Side-chain variants of a minibinder against an Fe-S metabolism associated protein

The site posed a problem of mixed chemistry: aromatic and aliphatic side chains lay among arginines and other charged groups, and covering the former could strip water from the latter. It belonged to an Fe-S metabolism associated domain-containing protein from Pasteurellaceae, and its partner was a 64-residue minibinder.

Target sequence: MTFTEIQQLFVQAQTWEQRYRQLILLAKQLEKPDDETLANTPLIEGCESRLWFKLDGDRCIAYSDARILNGILFIIKTVLSETPTTQRSSLKITPLLQQLKIDQRLSETRLNGLKKIEQLIQNA

Starting binder: GLEAFIQSVLEELGKRGDLAIAEKLDALLDAVDDYQHANGYGDINEDVDDLIIRRMFRFFPVPQ

Predicted complex (target, then binder):
Amino acid sequence: MTFTEIQQLFVQAQTWEQRYRQLILLAKQLEKPDDETLANTPLIEGCESRLWFKLDGDRCIAYSDARILNGILFIIKTVLSETPTTQRSSLKITPLLQQLKIDQRLSETRLNGLKKIEQLIQNA
Amino acid sequence: GLEAFIQSVLEELGKRGDLAIAEKLDALLDAVDDYQHANGYGDINEDVDDLIIRRMFRFFPVPQ
Repeated sequence: MTFTEIQQLFVQAQTWEQRYRQLILLAKQLEKPDDETLANTPLIEGCESRLWFKLDGDRCIAYSDARILNGILFIIKTVLSETPTTQRSSLKITPLLQQLKIDQRLSETRLNGLKKIEQLIQNA
Repeated sequence: GLEAFIQSVLEELGKRGDLAIAEKLDALLDAVDDYQHANGYGDINEDVDDLIIRRMFRFFPVPQ
């Protein structure tokens, strides 16, 4: 699935109910790492839900025990897979969520966790 | 049954003014997933997702 296809899903989702439905469906497409991988992946500090993220060259591990976050992580992984390594420093998560109209109704701790992921991507 | 369980969880979540809507939905999804597994049903399917989402937004209407 491409980011352009994801954008089309959210253009068609005109209500918060419809956008959350899209996030839950996308969350099901996020590959769940095995238990050993999760045990060896650092958690993002300060998020109320468990939020695993690691980016090492082309290897990206992103997962959460929260389904809405998994939908967002799927979108982030898709954009990241379409972003050349030399352009990672320009990747912004908050404008991405705003473009899809899914930036509101998230807790501050979730937004802070996503900002930490942004910083990790930009410094990778 | 499932619908009565969903209603009971929504009523408890109604007491949680400290949770954002996304957090309440994730908590409801978690609770239903636990309920389904405890009753031998396995993972939540798309029809159950749709039921959860419809009941969530009927109980907690969100301005567009």

All structures and binding effects were model predictions, and experiments might show otherwise. Each variant was made from the running best, initially the starting binder, and only mutations described as kept were carried forward.

I53K replaced binder Ile53, which lay in helix 3 against target Glu17, Arg21 and Ile24. Swapping in lysine was predicted to leave a far weaker binder. No reliable bound structure emerged, but a positive charge probably fitted poorly between the target's Arg21 and nonpolar Ile24.

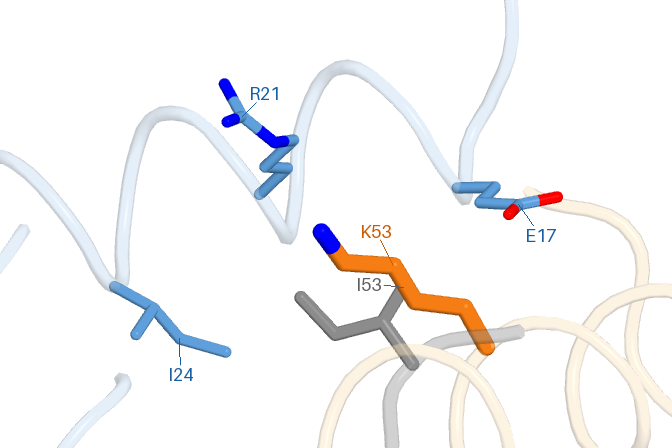
I53K overlaid on the earlier complex, with the old side chain gray, the new one orange, and target Glu17, Arg21 and Ile24 blue. The close-ups each come from a single predicted structure, whose polar contacts are dashed; a bond that most other predictions lack is treated as absent in the text.

F57R changed binder Phe57, one turn further along, which rested on target Trp16, Glu17 and Tyr20. The computed call was greatly weakened binding relative to the running best. The variant could not be placed with confidence, suggesting that arginine was a poor substitute for a ring on this aromatic patch.

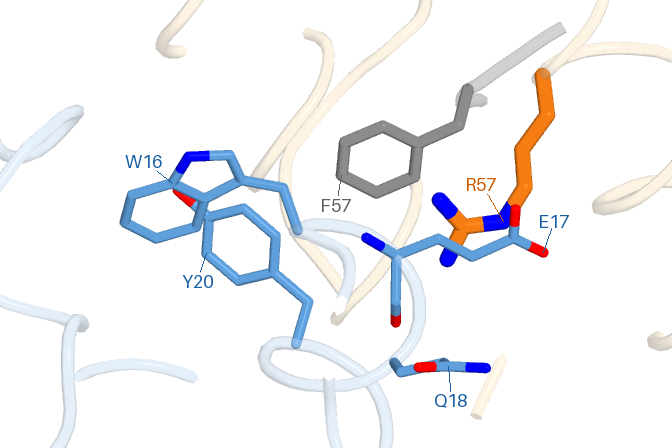
F57R overlaid on the earlier complex, near target Trp16, Glu17 and Tyr20.

I53L exchanged binder Ile53, touching target Glu17, Arg21 and Ile24, for its isomer. Set against the running best, the variant had superior predicted binding, and I53L was kept. Leucine contacted target Tyr20, Arg21 and Ile24. Moving the branch away from the backbone may have improved the fit, and leucine also generally suits helices better.

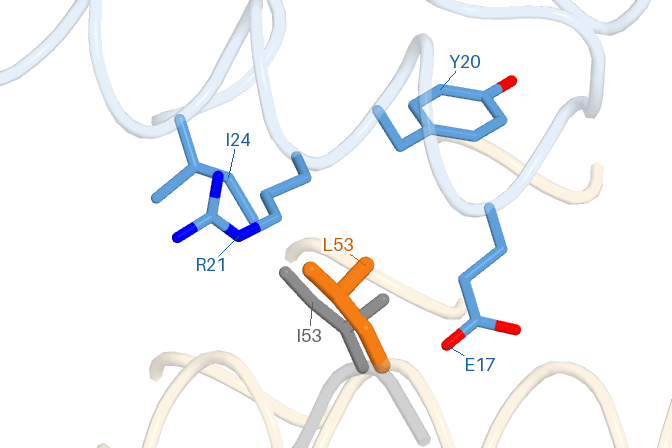
I53L with target Glu17, Tyr20, Arg21 and Ile24.

D26L removed binder Asp26 of helix 2, which touched target Ala66 and Ile68, hydrogen-bonded to the backbone of Arg67 and Ile68, and paired with Arg110. This binder was a much weaker predicted hit than the running best. It yielded no dependable complex. Leucine is similar in shape, so the missing hydrogen bonds and charge were the likely cause.

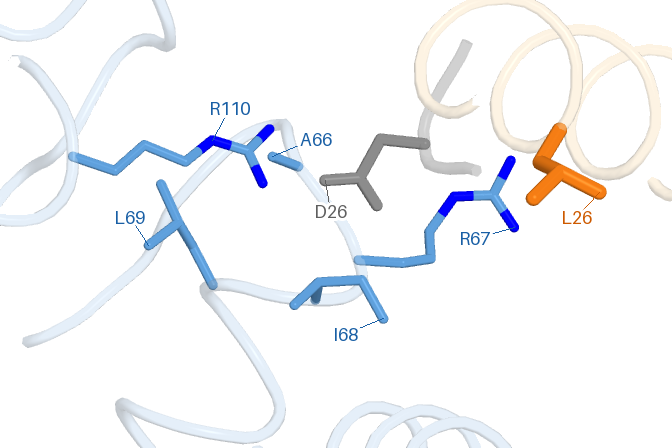
D26L overlaid on the earlier complex, near target Ala66, Arg67, Ile68 and Arg110.

A22Y enlarged binder Ala22, in helix 2, which touched target Tyr20 and shared a backbone hydrogen bond with Arg105. I called it a heavy loser for predicted binding. Tyrosine reached target Tyr20, Leu23, Ile68, Arg105 and Leu106 and hydrogen-bonded to the Ile102 backbone. However, the Arg105 bond disappeared, binder Leu53 left target Tyr20, and binder Phe57 left target Trp16. The ring apparently gained its contacts by disturbing the surrounding fit.

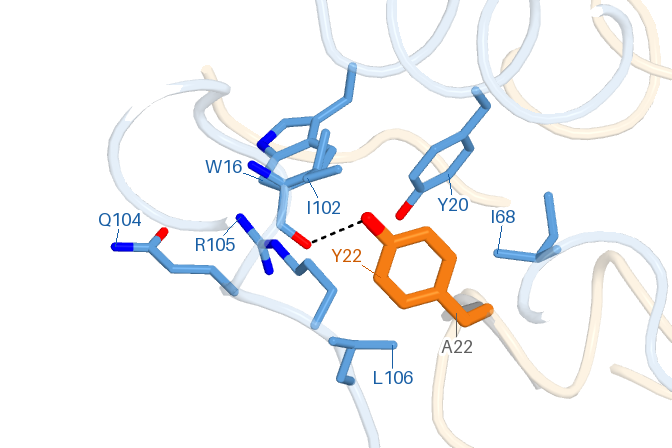
A22Y with target Tyr20, Ile68, Ile102, Arg105 and Leu106.

V62A trimmed Val62 in the binder's tail, which lay against target Trp16 and Arg105. Swapping in alanine left a far weaker binder in the model. Alanine touched only Trp16, binder Pro63 lost its backbone hydrogen bond to target Arg105, and binder Gln64 released target Thr15 and Trp16. Valine's bulk probably helped seat the whole tail.

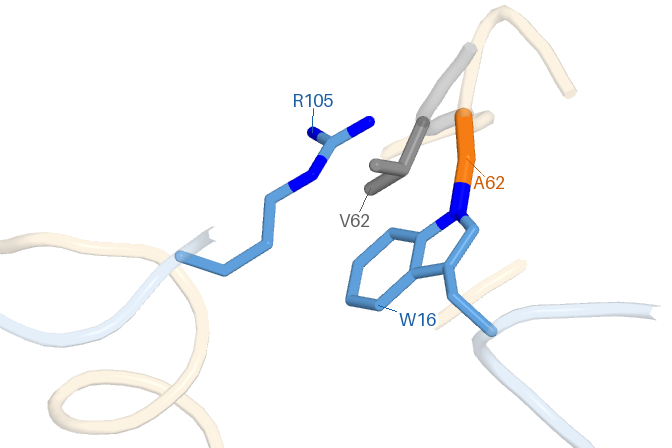
V62A with target Trp16 and Arg105.

D30Y replaced binder Asp30, which formed a salt bridge from helix 2 to target Arg67. The predicted call was sharply weakened binding. No trustworthy arrangement of the complex was found, so either the lost charge pair or the added bulk could have been responsible.

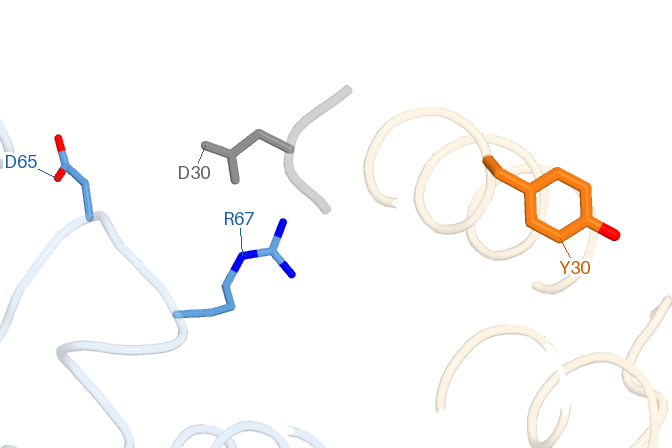
D30Y overlaid on the earlier complex, near target Asp65 and Arg67.

V62I added a carbon to binder Val62, beside target Trp16 and Arg105. Set against the running best, its modelled binding was about the same. Isoleucine touched only Trp16, and binder Pro63 again lost its bond to target Arg105, but binder Gln64 held on. Enough bulk to keep the tail's end seated seemed to matter more than the Arg105 contacts.

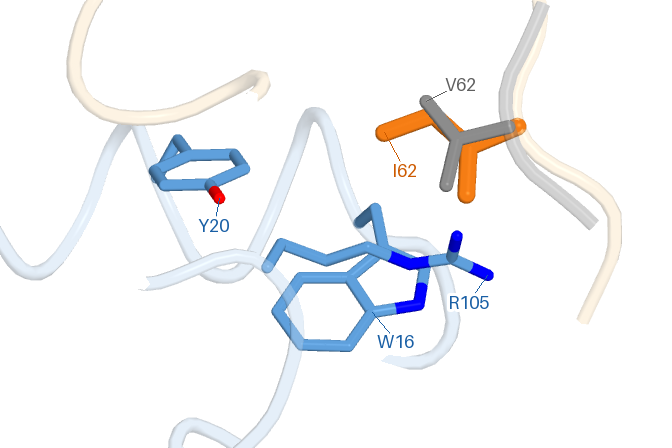
V62I with target Trp16, Tyr20 and Arg105.

L53V shortened binder Leu53, then contacting target Tyr20, Arg21 and Ile24. The result was a far weaker computed hit than the running best. Valine touched target Glu17 and Tyr20 but missed Arg21 and Ile24, and was presumably too short to span the patch.

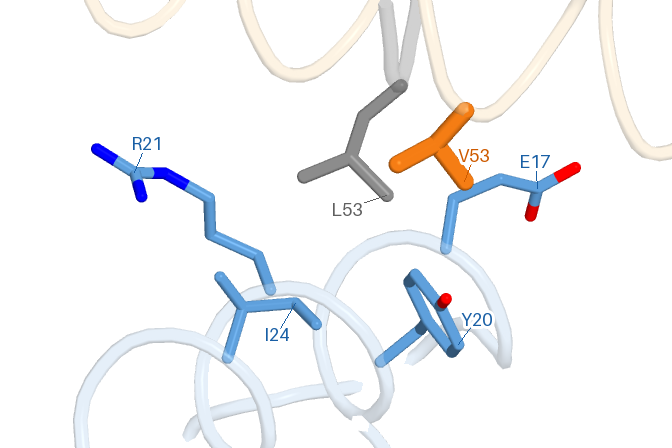
L53V with target Glu17, Tyr20, Arg21 and Ile24.

A22L put leucine in place of binder Ala22, which touched target Tyr20 and bonded to the Arg105 backbone. I called it a loser for predicted binding, though by less than A22Y. Leucine met target Tyr20, Arg105 and Leu106, and binder Pro63 gained a backbone hydrogen bond to target Trp16. The losses seen with tyrosine recurred, suggesting that hydrophobic bulk here unsettled its neighbours.

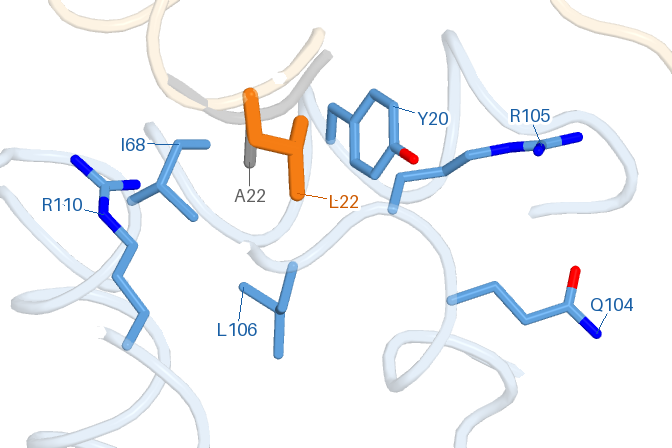
A22L with target Tyr20, Arg105 and Leu106.

D49I replaced binder Asp49 in helix 3, the salt-bridge partner of target Lys28. Swapping in isoleucine was predicted to give a stronger binder, and D49I was kept alongside I53L. Isoleucine settled against target Ile24, while binder Leu53 lost touch with target Tyr20. Covering nonpolar surface was probably worth more than a charge pair that had to compete with water.

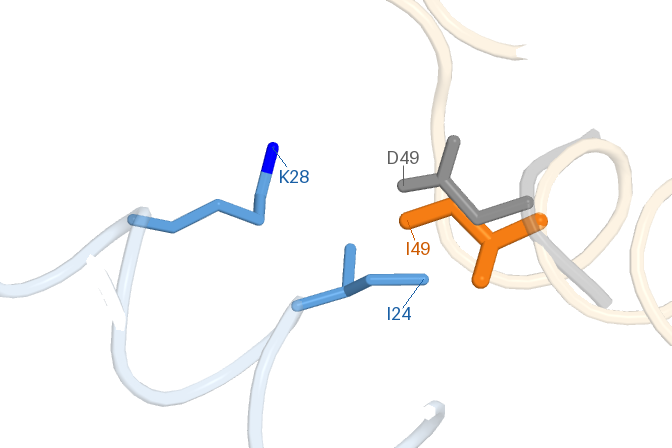
D49I with target Ile24 and Lys28.

Q64F changed the binder's terminal Gln64, which touched target Thr15 and hydrogen-bonded to the Trp16 backbone. The computed call was weakened binding relative to the running best. Phenylalanine still touched Thr15, but its ring could not supply the hydrogen bond, which likely explained the decline.

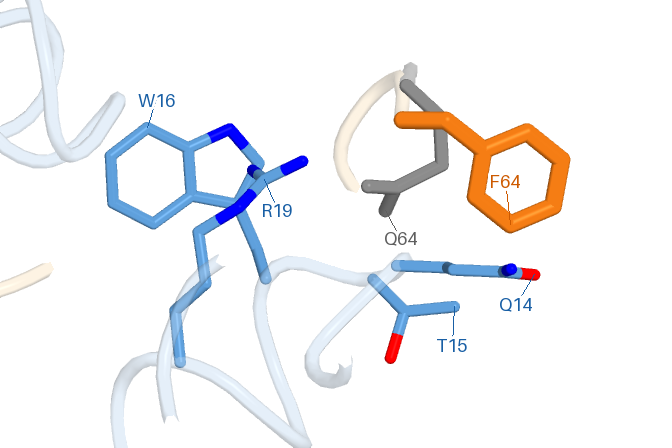
Q64F with target Gln14, Thr15, Trp16 and Arg19.

L53W enlarged binder Leu53, which now lay against target Glu17, Arg21 and Ile24. Set against the running best, its predicted binding was far inferior. Tryptophan retained those partners, added target Tyr20 and hydrogen-bonded to the Glu17 backbone, and binder Gln64 also bonded to that glutamate. Yet binder Ile21 shifted from target Tyr20 to Trp16, and binder Glu46 and Ile49 lost target Leu25 and Ile24, respectively. The indole may have pried part of helix 3 away.

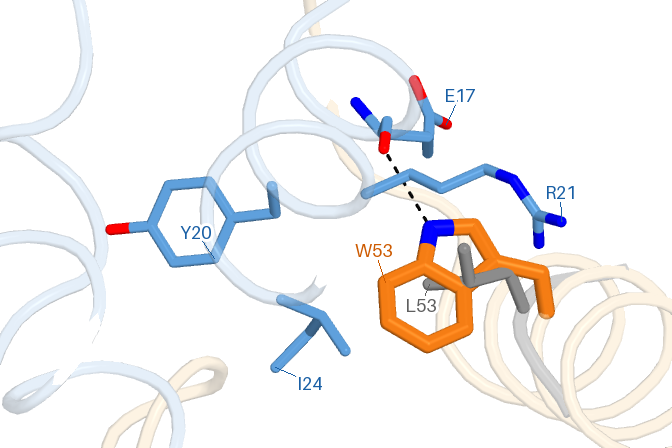
L53W with target Glu17, Tyr20, Arg21 and Ile24.

R54V replaced binder Arg54 in helix 3, which only grazed target Glu17. This binder was a comparable predicted hit to the running best. Valine made no lasting target contact, and the arginine had apparently contributed little.

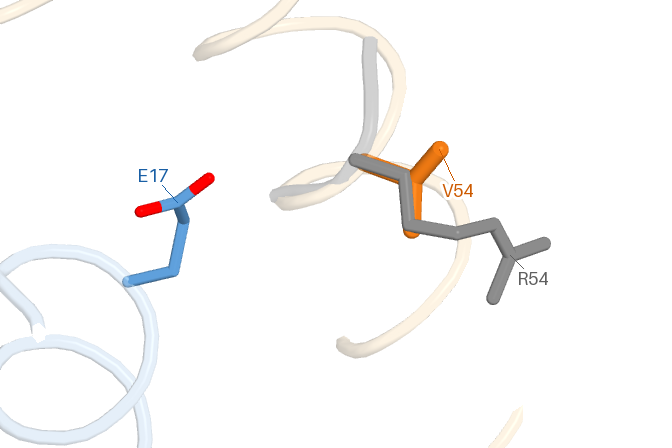
R54V with target Glu17.

A22D introduced a carboxylate at binder Ala22, which by then touched only target Tyr20. I called it a winner for predicted binding, and it was kept with I53L and D49I. Aspartate contacted target Tyr20, Leu106, Ser107 and Arg110, hydrogen-bonding to the Ser107 backbone and forming a salt bridge with Arg110, although binder Ile21 left target Tyr20. Unlike leucine or tyrosine, a short acid could satisfy both backbone and arginine, which probably accounted for the gain.

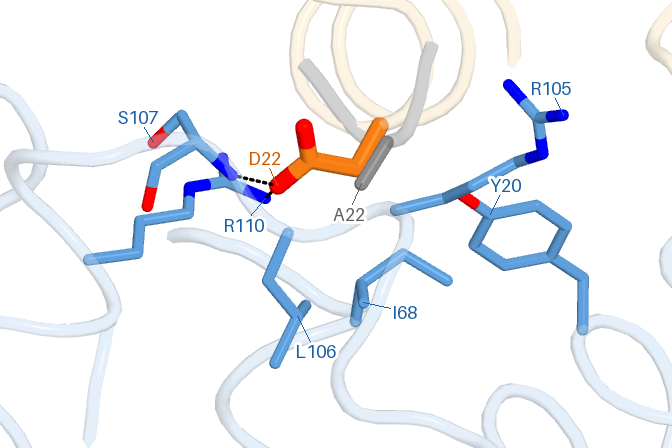
A22D with target Tyr20, Leu106, Ser107 and Arg110.

E23D shortened binder Glu23 in helix 2, which touched and hydrogen-bonded to target Ser107 near the like-charged Glu48. Swapping in aspartate was predicted to leave an about equally good binder. It exchanged Ser107 for a salt bridge to target Arg110 and remained near Glu48, so gain and loss may have cancelled.

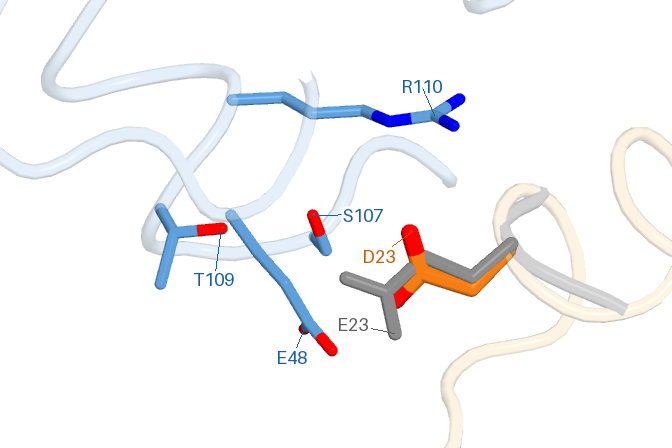
E23D with target Glu48, Ser107 and Arg110.

V32A trimmed binder Val32, a helix 2 residue without persistent target contact. The computed call was essentially unchanged binding. Alanine likewise stayed clear of the target, consistent with a position outside the interface.

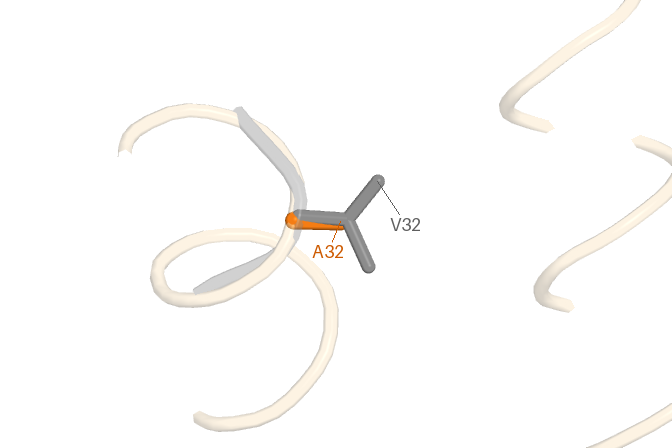
V32A, with no target residue close enough to draw.

Y41Q replaced binder Tyr41, a loop residue with no regular partner on the target. Set against the running best, its predicted binding was practically indistinguishable. Glutamine found no partner either, so the ring seemed dispensable.

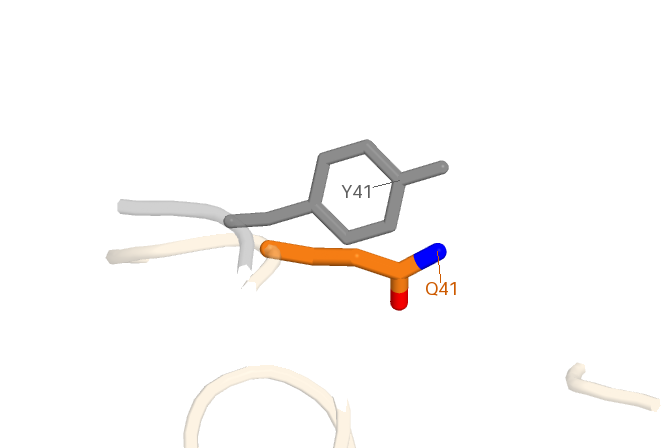
Y41Q, with no target residue within drawing range.

A4S added a hydroxyl to binder Ala4 in helix 1, which did not engage the target. This binder was a comparable hit to the running best in the model. Serine also formed no stable contact, presumably being too distant.

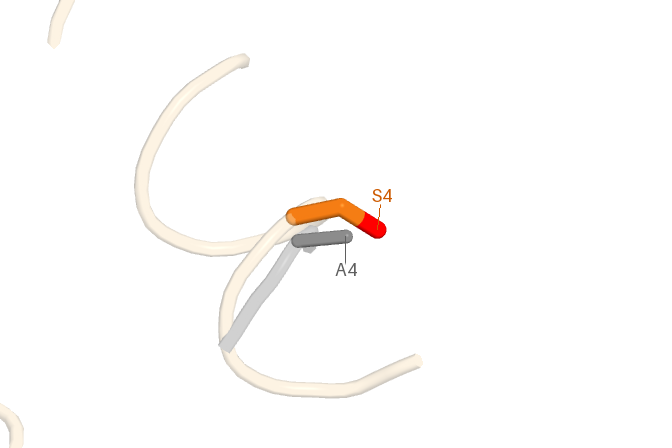
A4S, with no target residue near enough to show.

The best design overall was A22D/D49I/I53L, which had a confidently modelled interface and was predicted to bind far better than the start.

Final binder: GLEAFIQSVLEELGKRGDLAIDEKLDALLDAVDDYQHANGYGDINEDVIDLILRRMFRFFPVPQ

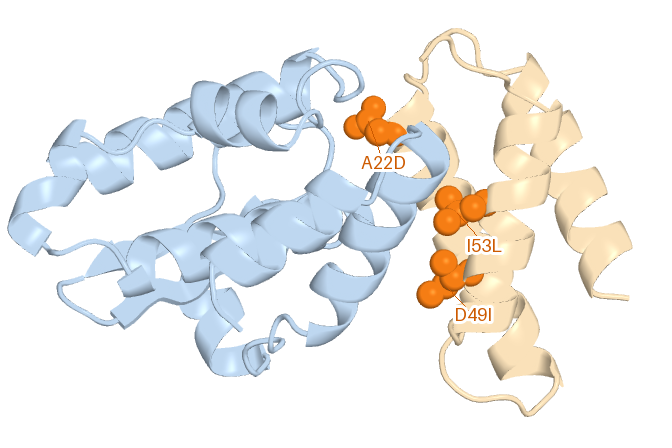
The whole final complex, with the target pale blue, the binder pale orange and the A22D/D49I/I53L side chains as orange spheres.

Along binder helix 2, the predictions favored short acids: Asp22 and Asp26 against target Arg110 and nearby backbone groups, and Asp30 against target Arg67. Along helix 3 they favored fitted hydrophobic side chains, with Ile49 and Leu53 on target Ile24 and Phe57 on target Tyr20. The tail did best with valine or isoleucine at 62 against target Trp16, and with a hydrogen-bonding glutamine at 64. Binder Leu25 and Leu29 added nonpolar contact, and binder Asp33, Glu46 and Asp50 added salt bridges, but these were never varied.

The predictions disfavored leucine or tyrosine at binder position 22, the tested hydrophobic or aromatic replacements of Asp26, Asp30 and Gln64, positive charge at 53 or 57, a side chain smaller or much larger than leucine at 53, and alanine at 62. The mutations at 4, 23, 32, 41 and 54 made little difference. In the models, this target favored side chains matched to the local size and polarity over bulkier ones that touched more of it at their neighbours' expense.